The target is a single-stranded DNA-binding protein from Bacteroidales, and we are following a 65-residue minibinder against it.

Target sequence: MENWVNKVELRGNVGFDPKLISLEDGGSFIRFSLATNETFKNRKGELHEETVWHNIIAWNGKNIPDFSQIKKGSYLHVTGRIKSVQYQTKSGTERHTYEIIAVSIKLLDRESLE

Starting binder: NLSEERREKAIAFFLEYMDFLEEYEDKITPEDFEMLEKMFQKAKSIKKMEKFMDVLEAFAEKFEQ

The two are predicted to dock like this:
């Protein structure tokens, strides 16, 4: 057991068709956005809805379904960890983003959650 | 190790390409996009990905004219 915790658990819908990337060493990954839609009441009792978009990267491997099963609108349960990714553009601009590296992805049936 | 470093570089190149598409979405024609997507999908090694980034640089220079 590590002295730290980096765990994310999400349930939501894929926003756009994922992009698949294959490498010559046999590894491949898929990247997509996952929307979580949250509802809450403000201090006045008014209903509000927020959509949060999460960047998901999943390498092929154990507990990750065949990438062909993950499409726009897919309802997923995702566990993973947050990874800070930094890179520099060709123009020299420094970019920084957070990606969630999936450890597990499960396809869900929205109707079964009634 | 080399496999882990290679994987990290691949993610970075992918994100750089996504940034390019977003930055120049107003200027990329459907024909350019189709060509770039084909080239990207064929770039399966770090060396080929670096060459693909050179192509993106050439497009960016053209778009900044």
């Amino acid at each position: 057991m590590e002295n730290w915790v980096n765990k994310v658990e999400l349930r939501g819908n894929v926003g756009f068709d994922p992009k698949l990337i294959s490498l010559e060493d046999g590894g491949s990954f898929i990247r997509f956005s996952l929307a979580t839609n949250e509802t809450f009441k403000n201090r006045k009792g008014e209903l509000h809805e927020e959509t949060v978009w999460h960047n998901i990267i999943a390498w092929n491997g154990k507990n990750i379904p065949d990438f062909s099963q993950i499409k726009k609108g897919s309802y997923l349960h995702v566990t993973g960890r947050i990874k800070s990714v930094q890179y520099q553009t060709k123009s020299g601009t420094e970019r920084h983003t957070y990606e969630i590296i999936a450890v597990s992805i499960k396809l869900l049936d929205r109707e079964s959650l009634e | 190790n080399l496999s882990e470093e290679r994987r990290e570089k691949a993610i970075a190149f992918f994100l750089e390409y996504m940034d390019f598409l977003e930055e120049y979405e107003d200027k990329i024609t459907p024909e350019d996009f189709e060509m770039l997507e084909k080239m990207f999908q064929k770039a399966k090694s770090i060396k080929k990905m670096e060459k693909f980034m050179d192509v993106l640089e050439a497009f960016a220079e053209k778009f900044e004219q």

Every structure and every effect on binding I describe comes from computer prediction, so please take them as reasonable guesses, not as measurements.

### Mutant 1: I11V + L15Y

We begin on the binder's first helix with two substitutions, I11V and L15Y. Together they are predicted to be damaging, so the starting design remains the best design so far. Ile11 of the binder packs on the target's Phe29, Ile57 and Trp59; Val11 keeps the first two and loses Trp59. At position 15, Leu packs on the target's Val85, Tyr87 and Glu99. Tyr15 keeps all three, adds Thr97 and hydrogen-bonds to Glu99. Binder Glu8 also stops packing on the target's Lys83. The smaller valine probably covers the hydrophobic patch less well, though the pair doesn't tell us which substitution costs more.

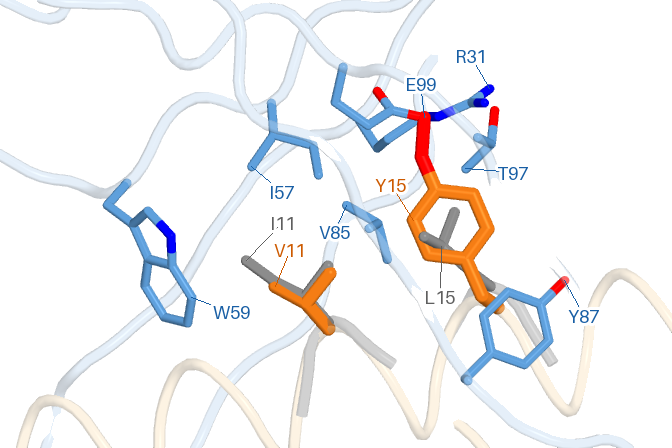
I11V and L15Y, with the old side chains in gray, the new ones in orange and the target's Arg31, Ile57, Trp59, Val85, Tyr87, Thr97 and Glu99 in blue. The close-ups each come from a single predicted structure, whose polar contacts are dashed; some don't hold up in repeat predictions, and the text doesn't count them.

### Mutant 2: R7K + L15Y

L15Y returns, now beside R7K, one helical turn from the binder's N-terminal end of the interface. This pair is also predicted to be damaging, and the starting design stays in place. Yet Lys7 still packs on the target's Trp59, as Arg7 does, and Tyr15 makes the same new contacts as before. Binder Leu2 even picks up the target's Leu23 and Trp59. The contacts simply don't explain this loss.

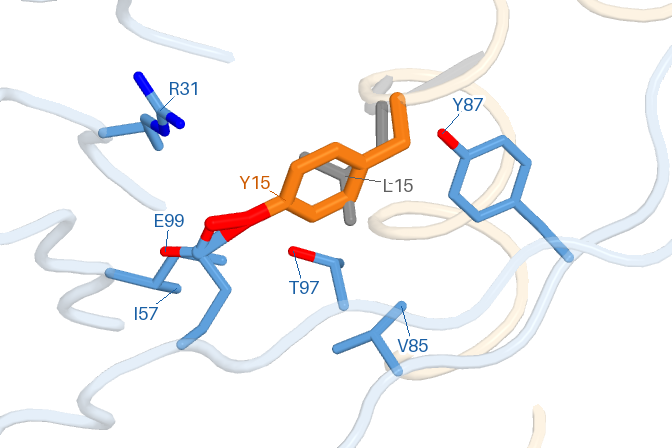
L15Y beside the target's Arg31, Ile57, Val85, Tyr87, Thr97 and Glu99.

### Mutant 3: E16D + E37R

Now one substitution on helix 1, E16D, and one on helix 2, E37R. The pair is predicted to be tolerated, with no real change, and we don't carry it forward. Glu16 packs on the target's Tyr87 and its side chain hydrogen-bonds to the backbone of Lys90. Asp16, which is shorter, loses that bond and only grazes Tyr87. Glu37 forms a salt bridge with the target's Lys19, and Arg37 finds no lasting partner. Elsewhere, binder Leu15 gains the target's Arg31 and binder Lys48 pairs with the target's Glu24, which may offset the losses.

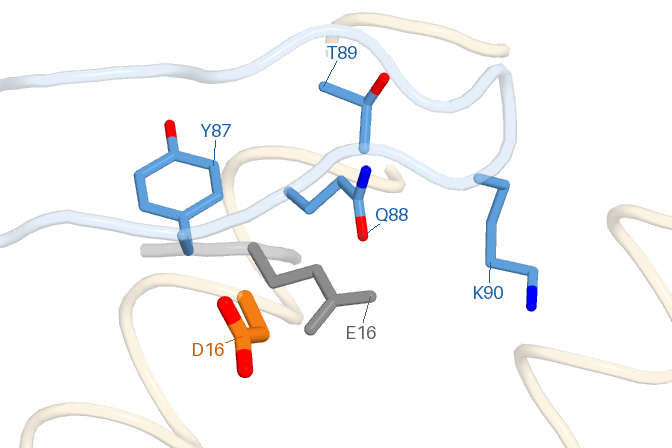
E16D beside the target's Tyr87, Gln88, Thr89 and Lys90.

### Mutant 4: E16D + E37D

Here is a useful comparison: E16D again, but with E37D in place of arginine. This time the pair is predicted to be damaging, and the starting design still leads. Asp16 packs on the target's Tyr87 but again lacks the hydrogen bond to Lys90. Asp37, like Arg37, loses the salt bridge with the target's Lys19. The two mutants differ only at position 37, so with Asp16 present, arginine is predicted to serve better there than aspartate. Since neither residue holds a contact, the reason stays open.

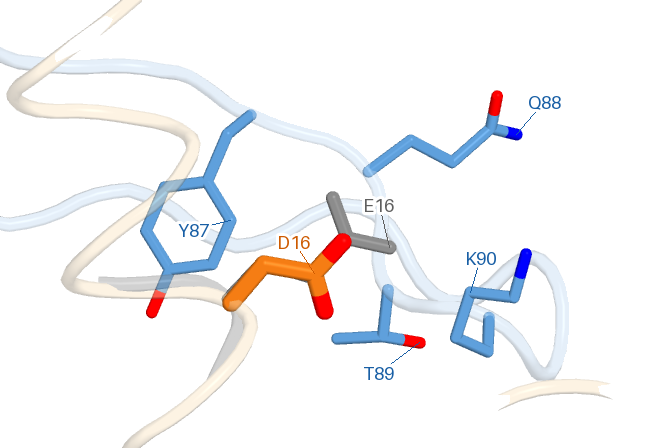
E16D beside the target's Tyr87, Gln88, Thr89 and Lys90.

### Mutant 5: A10P + L15F

Both substitutions, A10P and L15F, fall in the middle of helix 1. The result is predicted to be severely damaging, and the best design so far is unchanged. Ala10 packs on the target's Leu23, and Leu15 on Val85, Tyr87 and Glu99. In the mutant, the model can't place either new residue reliably, so there are no new contacts to read. Proline fits poorly inside a helix, which probably contributes, but phenylalanine's share is unknown.

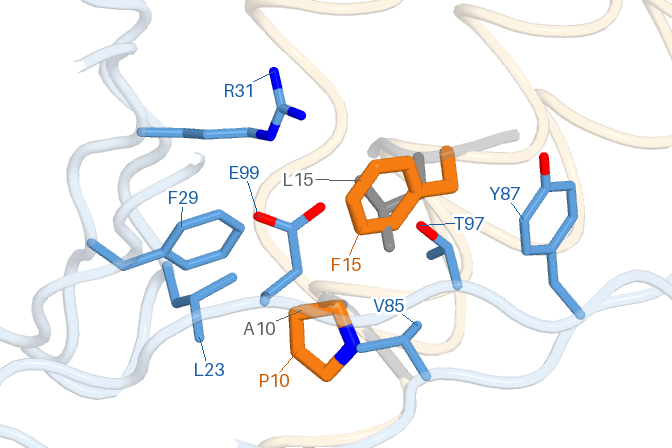
A10P and L15F beside the target's Leu23, Phe29, Arg31, Val85, Tyr87, Thr97 and Glu99.

### Mutant 6: E8D + A12I

We stay on helix 1 with E8D and A12I. This pair is predicted to be advantageous, and it becomes the best design so far. Asp8 keeps the salt bridge with the target's Lys83 while giving up Glu8's packing on it. Ala12 touches only the target's Tyr87, whereas Ile12 packs on both Val85 and Tyr87. Binder Phe40, on helix 2, also gains the target's Lys19. The larger hydrophobic side chain at position 12 is a likely source of the gain, although the pair doesn't prove it.

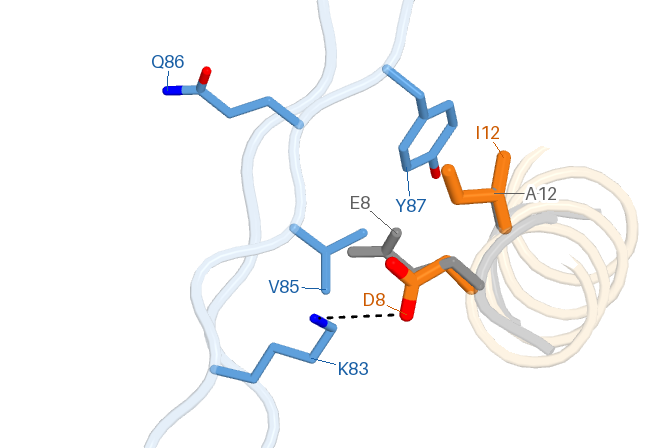
E8D and A12I beside the target's Lys83, Val85, Gln86 and Tyr87.

### Mutant 7: R7M + I11E + E16K

Three substitutions go in together: R7M, I11E and E16K. They are predicted to be severely damaging, so we keep the previous mutant. Met7 still packs on the target's Trp59, and Lys16 still packs on Tyr87. Glu11 loses Phe29 but keeps Ile57 and Trp59, hydrogen-bonds to Trp59 and forms a salt bridge with Lys83. Even with those polar contacts, a charge among hydrophobic target residues is probably unwelcome. How much each substitution contributes can't be separated.

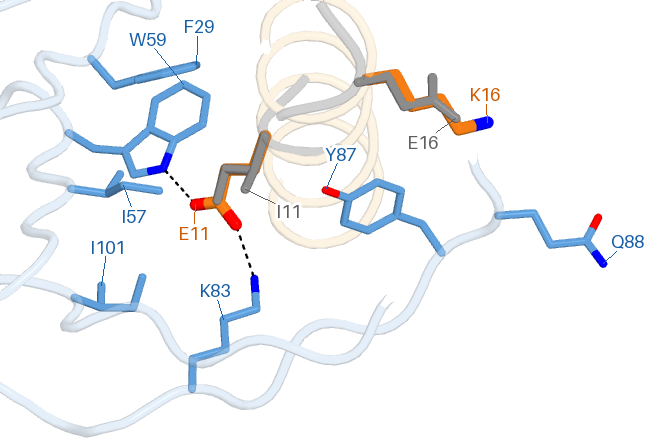
I11E and E16K beside the target's Phe29, Ile57, Trp59, Lys83, Tyr87, Gln88 and Ile101.

### Mutant 8: F14L + E16Q

Next come F14L and E16Q, both on helix 1. The pair is predicted to be advantageous and is carried forward as the best design so far. Leu14 packs on the same four target residues as Phe14: Lys19, Ile21, Phe29 and Arg31. Gln16 keeps Tyr87, and its side chain hydrogen-bonds to the backbone of the target's Gln88. Binder Leu15 gains Arg31, while Met18 and Phe40 both let go of Lys19. The new hydrogen bond may help, but we can't divide the credit between the two positions.

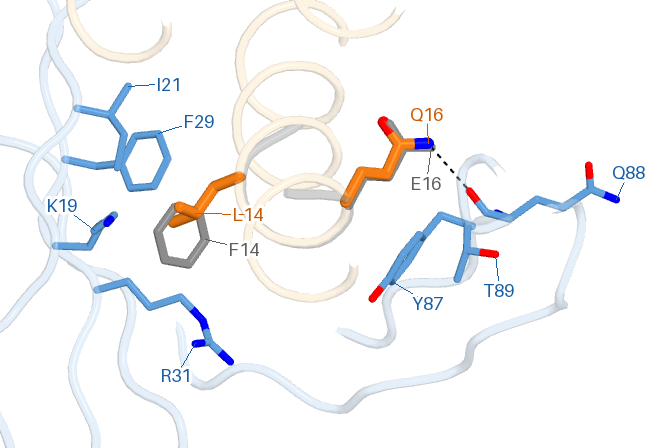
F14L and E16Q beside the target's Lys19, Ile21, Phe29, Arg31, Tyr87, Gln88 and Thr89.

### Mutant 9: Y17F + Q41K

Y17F sits on helix 1 and Q41K on helix 2. They are predicted to be tolerated, leaving binding about the same, and they are not kept. Residue 17 has no steady target contact as either tyrosine or phenylalanine. Gln41 just brushes the target's Leu20, and Lys41 loses even that. With so little contact at stake, a neutral prediction seems natural.

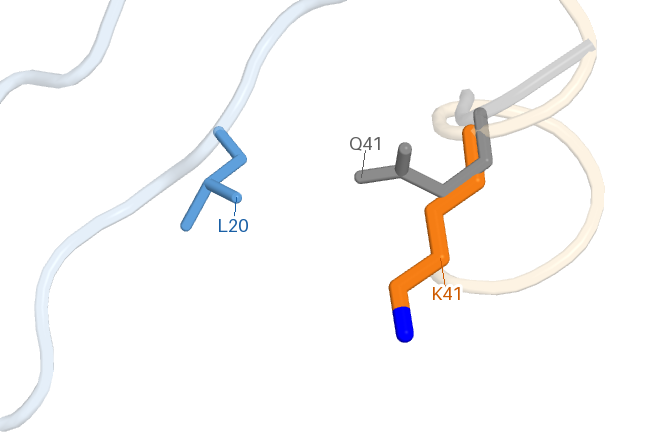
Q41K beside the target's Leu20.

### Mutant 10: E4K + I12F

Back on helix 1, we try E4K and I12F. The prediction is damaging, and the best design so far stands. Glu4 lies near the target's Lys83, so Lys4 places like charges close together, a plausible cost. Phe12 still packs on the target's Tyr87, just as Ile12 does, so the contacts show no advantage for the bigger ring. Elsewhere, binder Asp19 gains packing on Arg95, but Glu57 loses its salt bridge with Lys90.

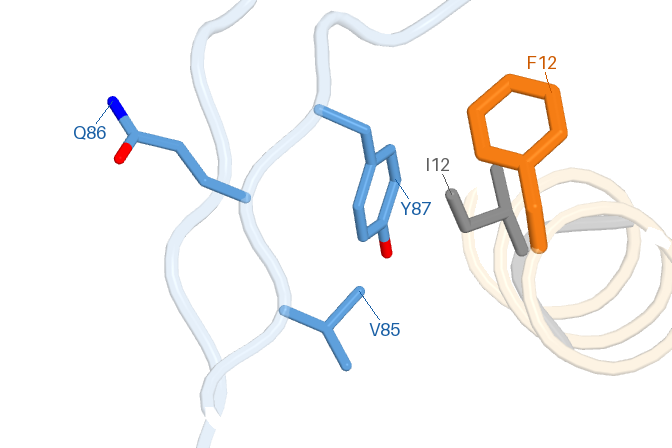
I12F beside the target's Val85, Gln86 and Tyr87.

### Mutant 11: D8E + L14F

These two substitutions, D8E and L14F, bring back the starting design's residues at both positions. Together they are predicted to be damaging, so Asp8 and Leu14 stay. Glu8 keeps the salt bridge with the target's Lys83 and packs on it as well. Phe14 touches the same four target residues as Leu14, and binder Met18 regains Lys19. On contacts alone, nothing looks worse, so the cause remains unexplained.

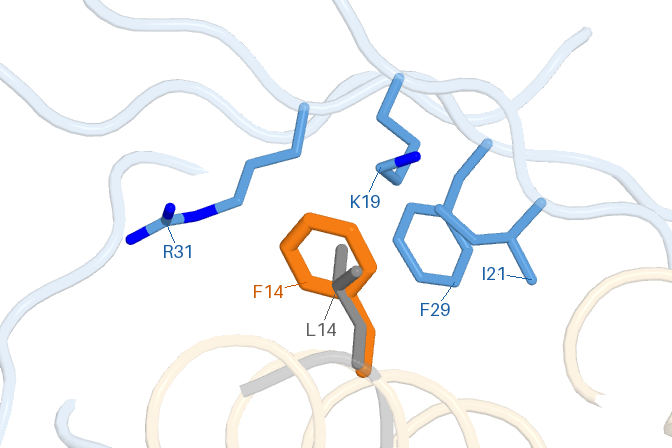
L14F beside the target's Lys19, Ile21, Phe29 and Arg31.

### Mutant 12: N1H + L15Y + A60V

L15Y comes back once more, with N1H at the start of the chain and A60V on helix 3. The trio is predicted to be advantageous and becomes the best design so far. Leu15 packs on the target's Arg31, Val85 and Tyr87. Tyr15 trades Arg31 for Ile57 and hydrogen-bonds to both Asn55 and Glu99. Val60 packs on Lys90 and Ser91, where Ala60 reaches nothing, while His1 has no steady contact. Binder Gln16 and Leu56 also gain Lys90, and Glu23 hydrogen-bonds to Ser91. Tyrosine's mix of aromatic surface and polar group suits this mixed pocket, though its earlier failures suggest that the surroundings matter.

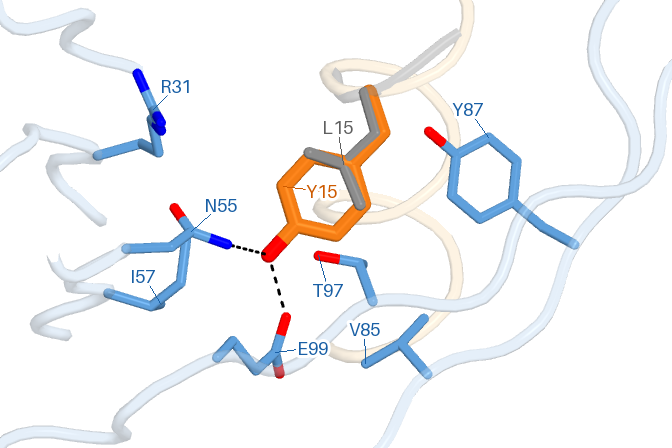
L15Y beside the target's Arg31, Asn55, Ile57, Val85, Tyr87, Thr97 and Glu99.

### Mutant 13: D19F + M49R

D19F is on helix 1 and M49R on helix 3. The pair is predicted to be severely damaging, and we don't keep it. Asp19 forms a salt bridge with the target's Arg95, hydrogen-bonds to Tyr87 and packs on Tyr87 and Thr89. Phe19 retains only packing, on Thr89 and Arg95. Met49 packs on the target's Leu23, which Arg49 hardly reaches. Losing a charge partner for Arg95 is a likely cost, but the arginine at 49 may share the blame.

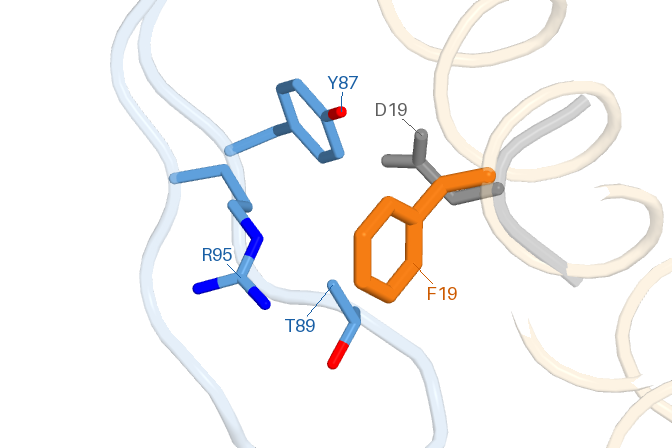
D19F beside the target's Tyr87, Thr89 and Arg95.

### Mutant 14: R7K + P30K

R7K reappears, joined by P30K on helix 2. Both are predicted to be tolerated, with binding about the same, and the best design so far is retained. Lys7 packs on the target's Trp59 just as Arg7 does, and residue 30 has no steady contact before or after. Arginine and lysine share a positive charge and a long side chain, which fits the neutral outcome.

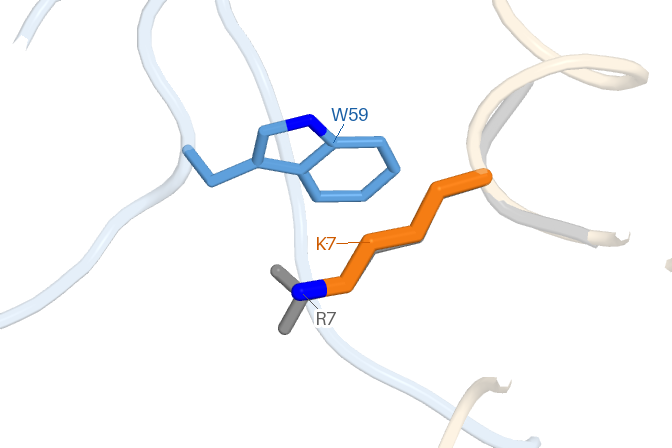
R7K beside the target's Trp59.

### Mutant 15: A10P + I12A + E23I

Helix 1 takes three substitutions: A10P, I12A and E23I. They are predicted to be severely damaging, and none is kept. Pro10 holds the target's Leu23 and adds Phe29, yet Ala12 loses both Val85 and Tyr87. Ile23 gives up Glu23's hydrogen bond to Ser91. Contacts with the target's Lys90 and Ser91 thin out elsewhere too. The small alanine leaves hydrophobic surface uncovered, one probable cost among three.

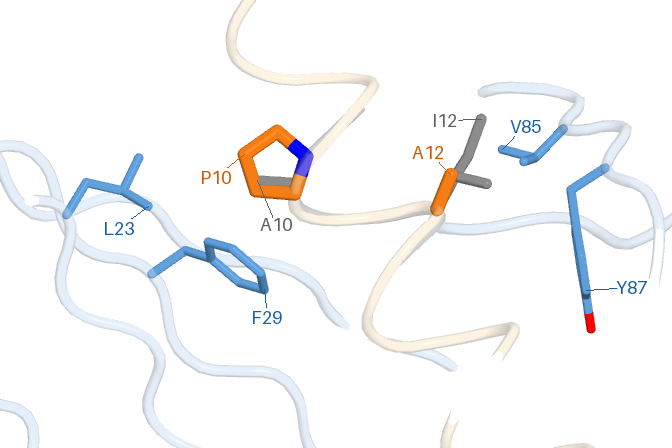
A10P and I12A beside the target's Leu23, Phe29, Val85 and Tyr87.

### Mutant 16: Y15F + E23I

E23I is tried again, now with Y15F. This pair too is predicted to be severely damaging, so Tyr15 and Glu23 remain. Phe15 packs widely, on the target's Arg31, Ile57, Val85, Tyr87, Thr97 and Glu99, but it can't replace tyrosine's hydrogen bonds to Asn55 and Glu99. Ile23 loses the bond to Ser91. Missing polar contacts at both positions probably outweigh the extra packing.

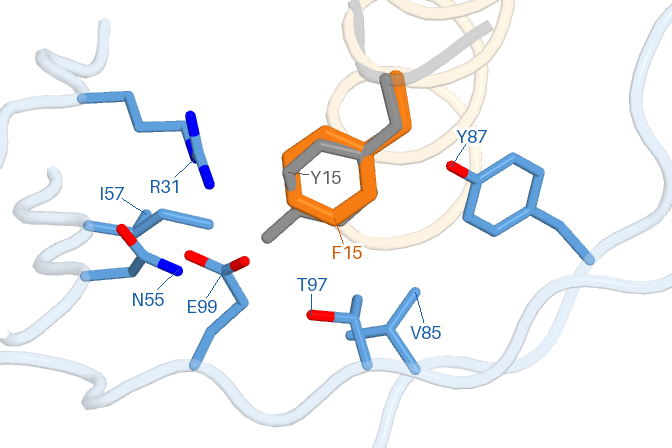
Y15F beside the target's Arg31, Asn55, Ile57, Val85, Tyr87, Thr97 and Glu99.

### Mutant 17: H1N + Y15M + K42E

Finally, we have H1N, Y15M and K42E. The trio is predicted to be damaging, and the best design so far keeps its place. Residues 1 and 42 have no steady target contact in either form. Met15 packs on Arg31, Val85, Tyr87, Thr97 and Glu99, but loses Ile57 and both hydrogen bonds. As with phenylalanine, the missing polar group is the likeliest reason.

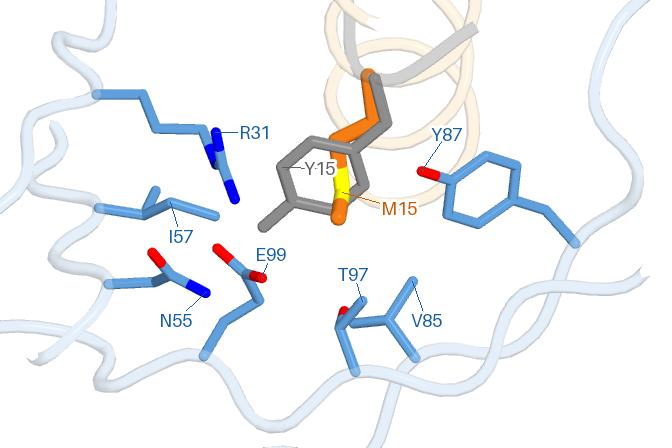
Y15M beside the target's Arg31, Asn55, Ile57, Val85, Tyr87, Thr97 and Glu99.

### The overall best

The best design overall is therefore mutant 12, predicted to bind far better than the start. It carries N1H, E8D, A12I, F14L, L15Y, E16Q and A60V.

Final binder: HLSEERRDKAIIFLYQYMDFLEEYEDKITPEDFEMLEKMFQKAKSIKKMEKFMDVLEAFVEKFEQ

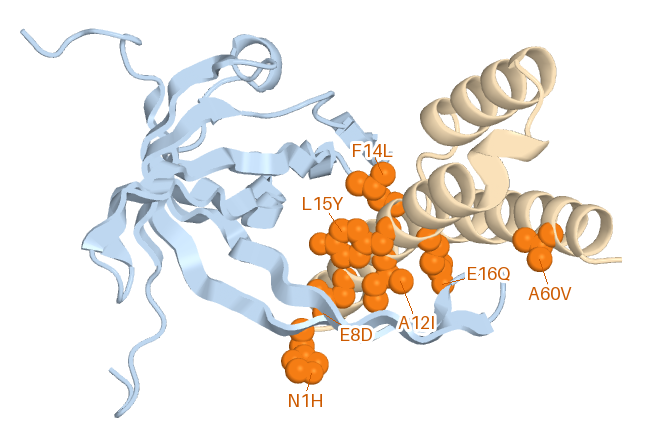
The whole final complex, with the target in pale blue, the binder in pale orange and the side chains that differ from the start as orange spheres.

### What this target wants from a binder

The predictions favor a first helix that carries most of the interface. Its hydrophobic positions are 11, 12 and 14: isoleucine over the target's Phe29, Ile57 and Trp59, isoleucine over Val85 and Tyr87, and leucine near Ile21 and Phe29. Position 10 should stay small, and proline there is best avoided, since both mutants carrying it fare very badly.

Position 15 favors tyrosine, which combines packing with hydrogen bonds to Asn55 and Glu99, but its benefit seems to depend on the rest of the design. The target's positive residues call for acids: Asp8 for Lys83, Asp19 for Arg95. Glu23 suits Ser91, and Gln16 can pack on Tyr87 while bonding to the backbone nearby. Over Trp59, position 7 accepts arginine or lysine. On helix 3, Met49 covers Leu23 and Val60 meets Lys90 and Ser91.

What to avoid, then, is a charge at position 11, lysine facing Lys83, and greasy replacements for Asp19 or Glu23. Most of these substitutions were tested in company, so treat each lesson as a good first guess, not a rule.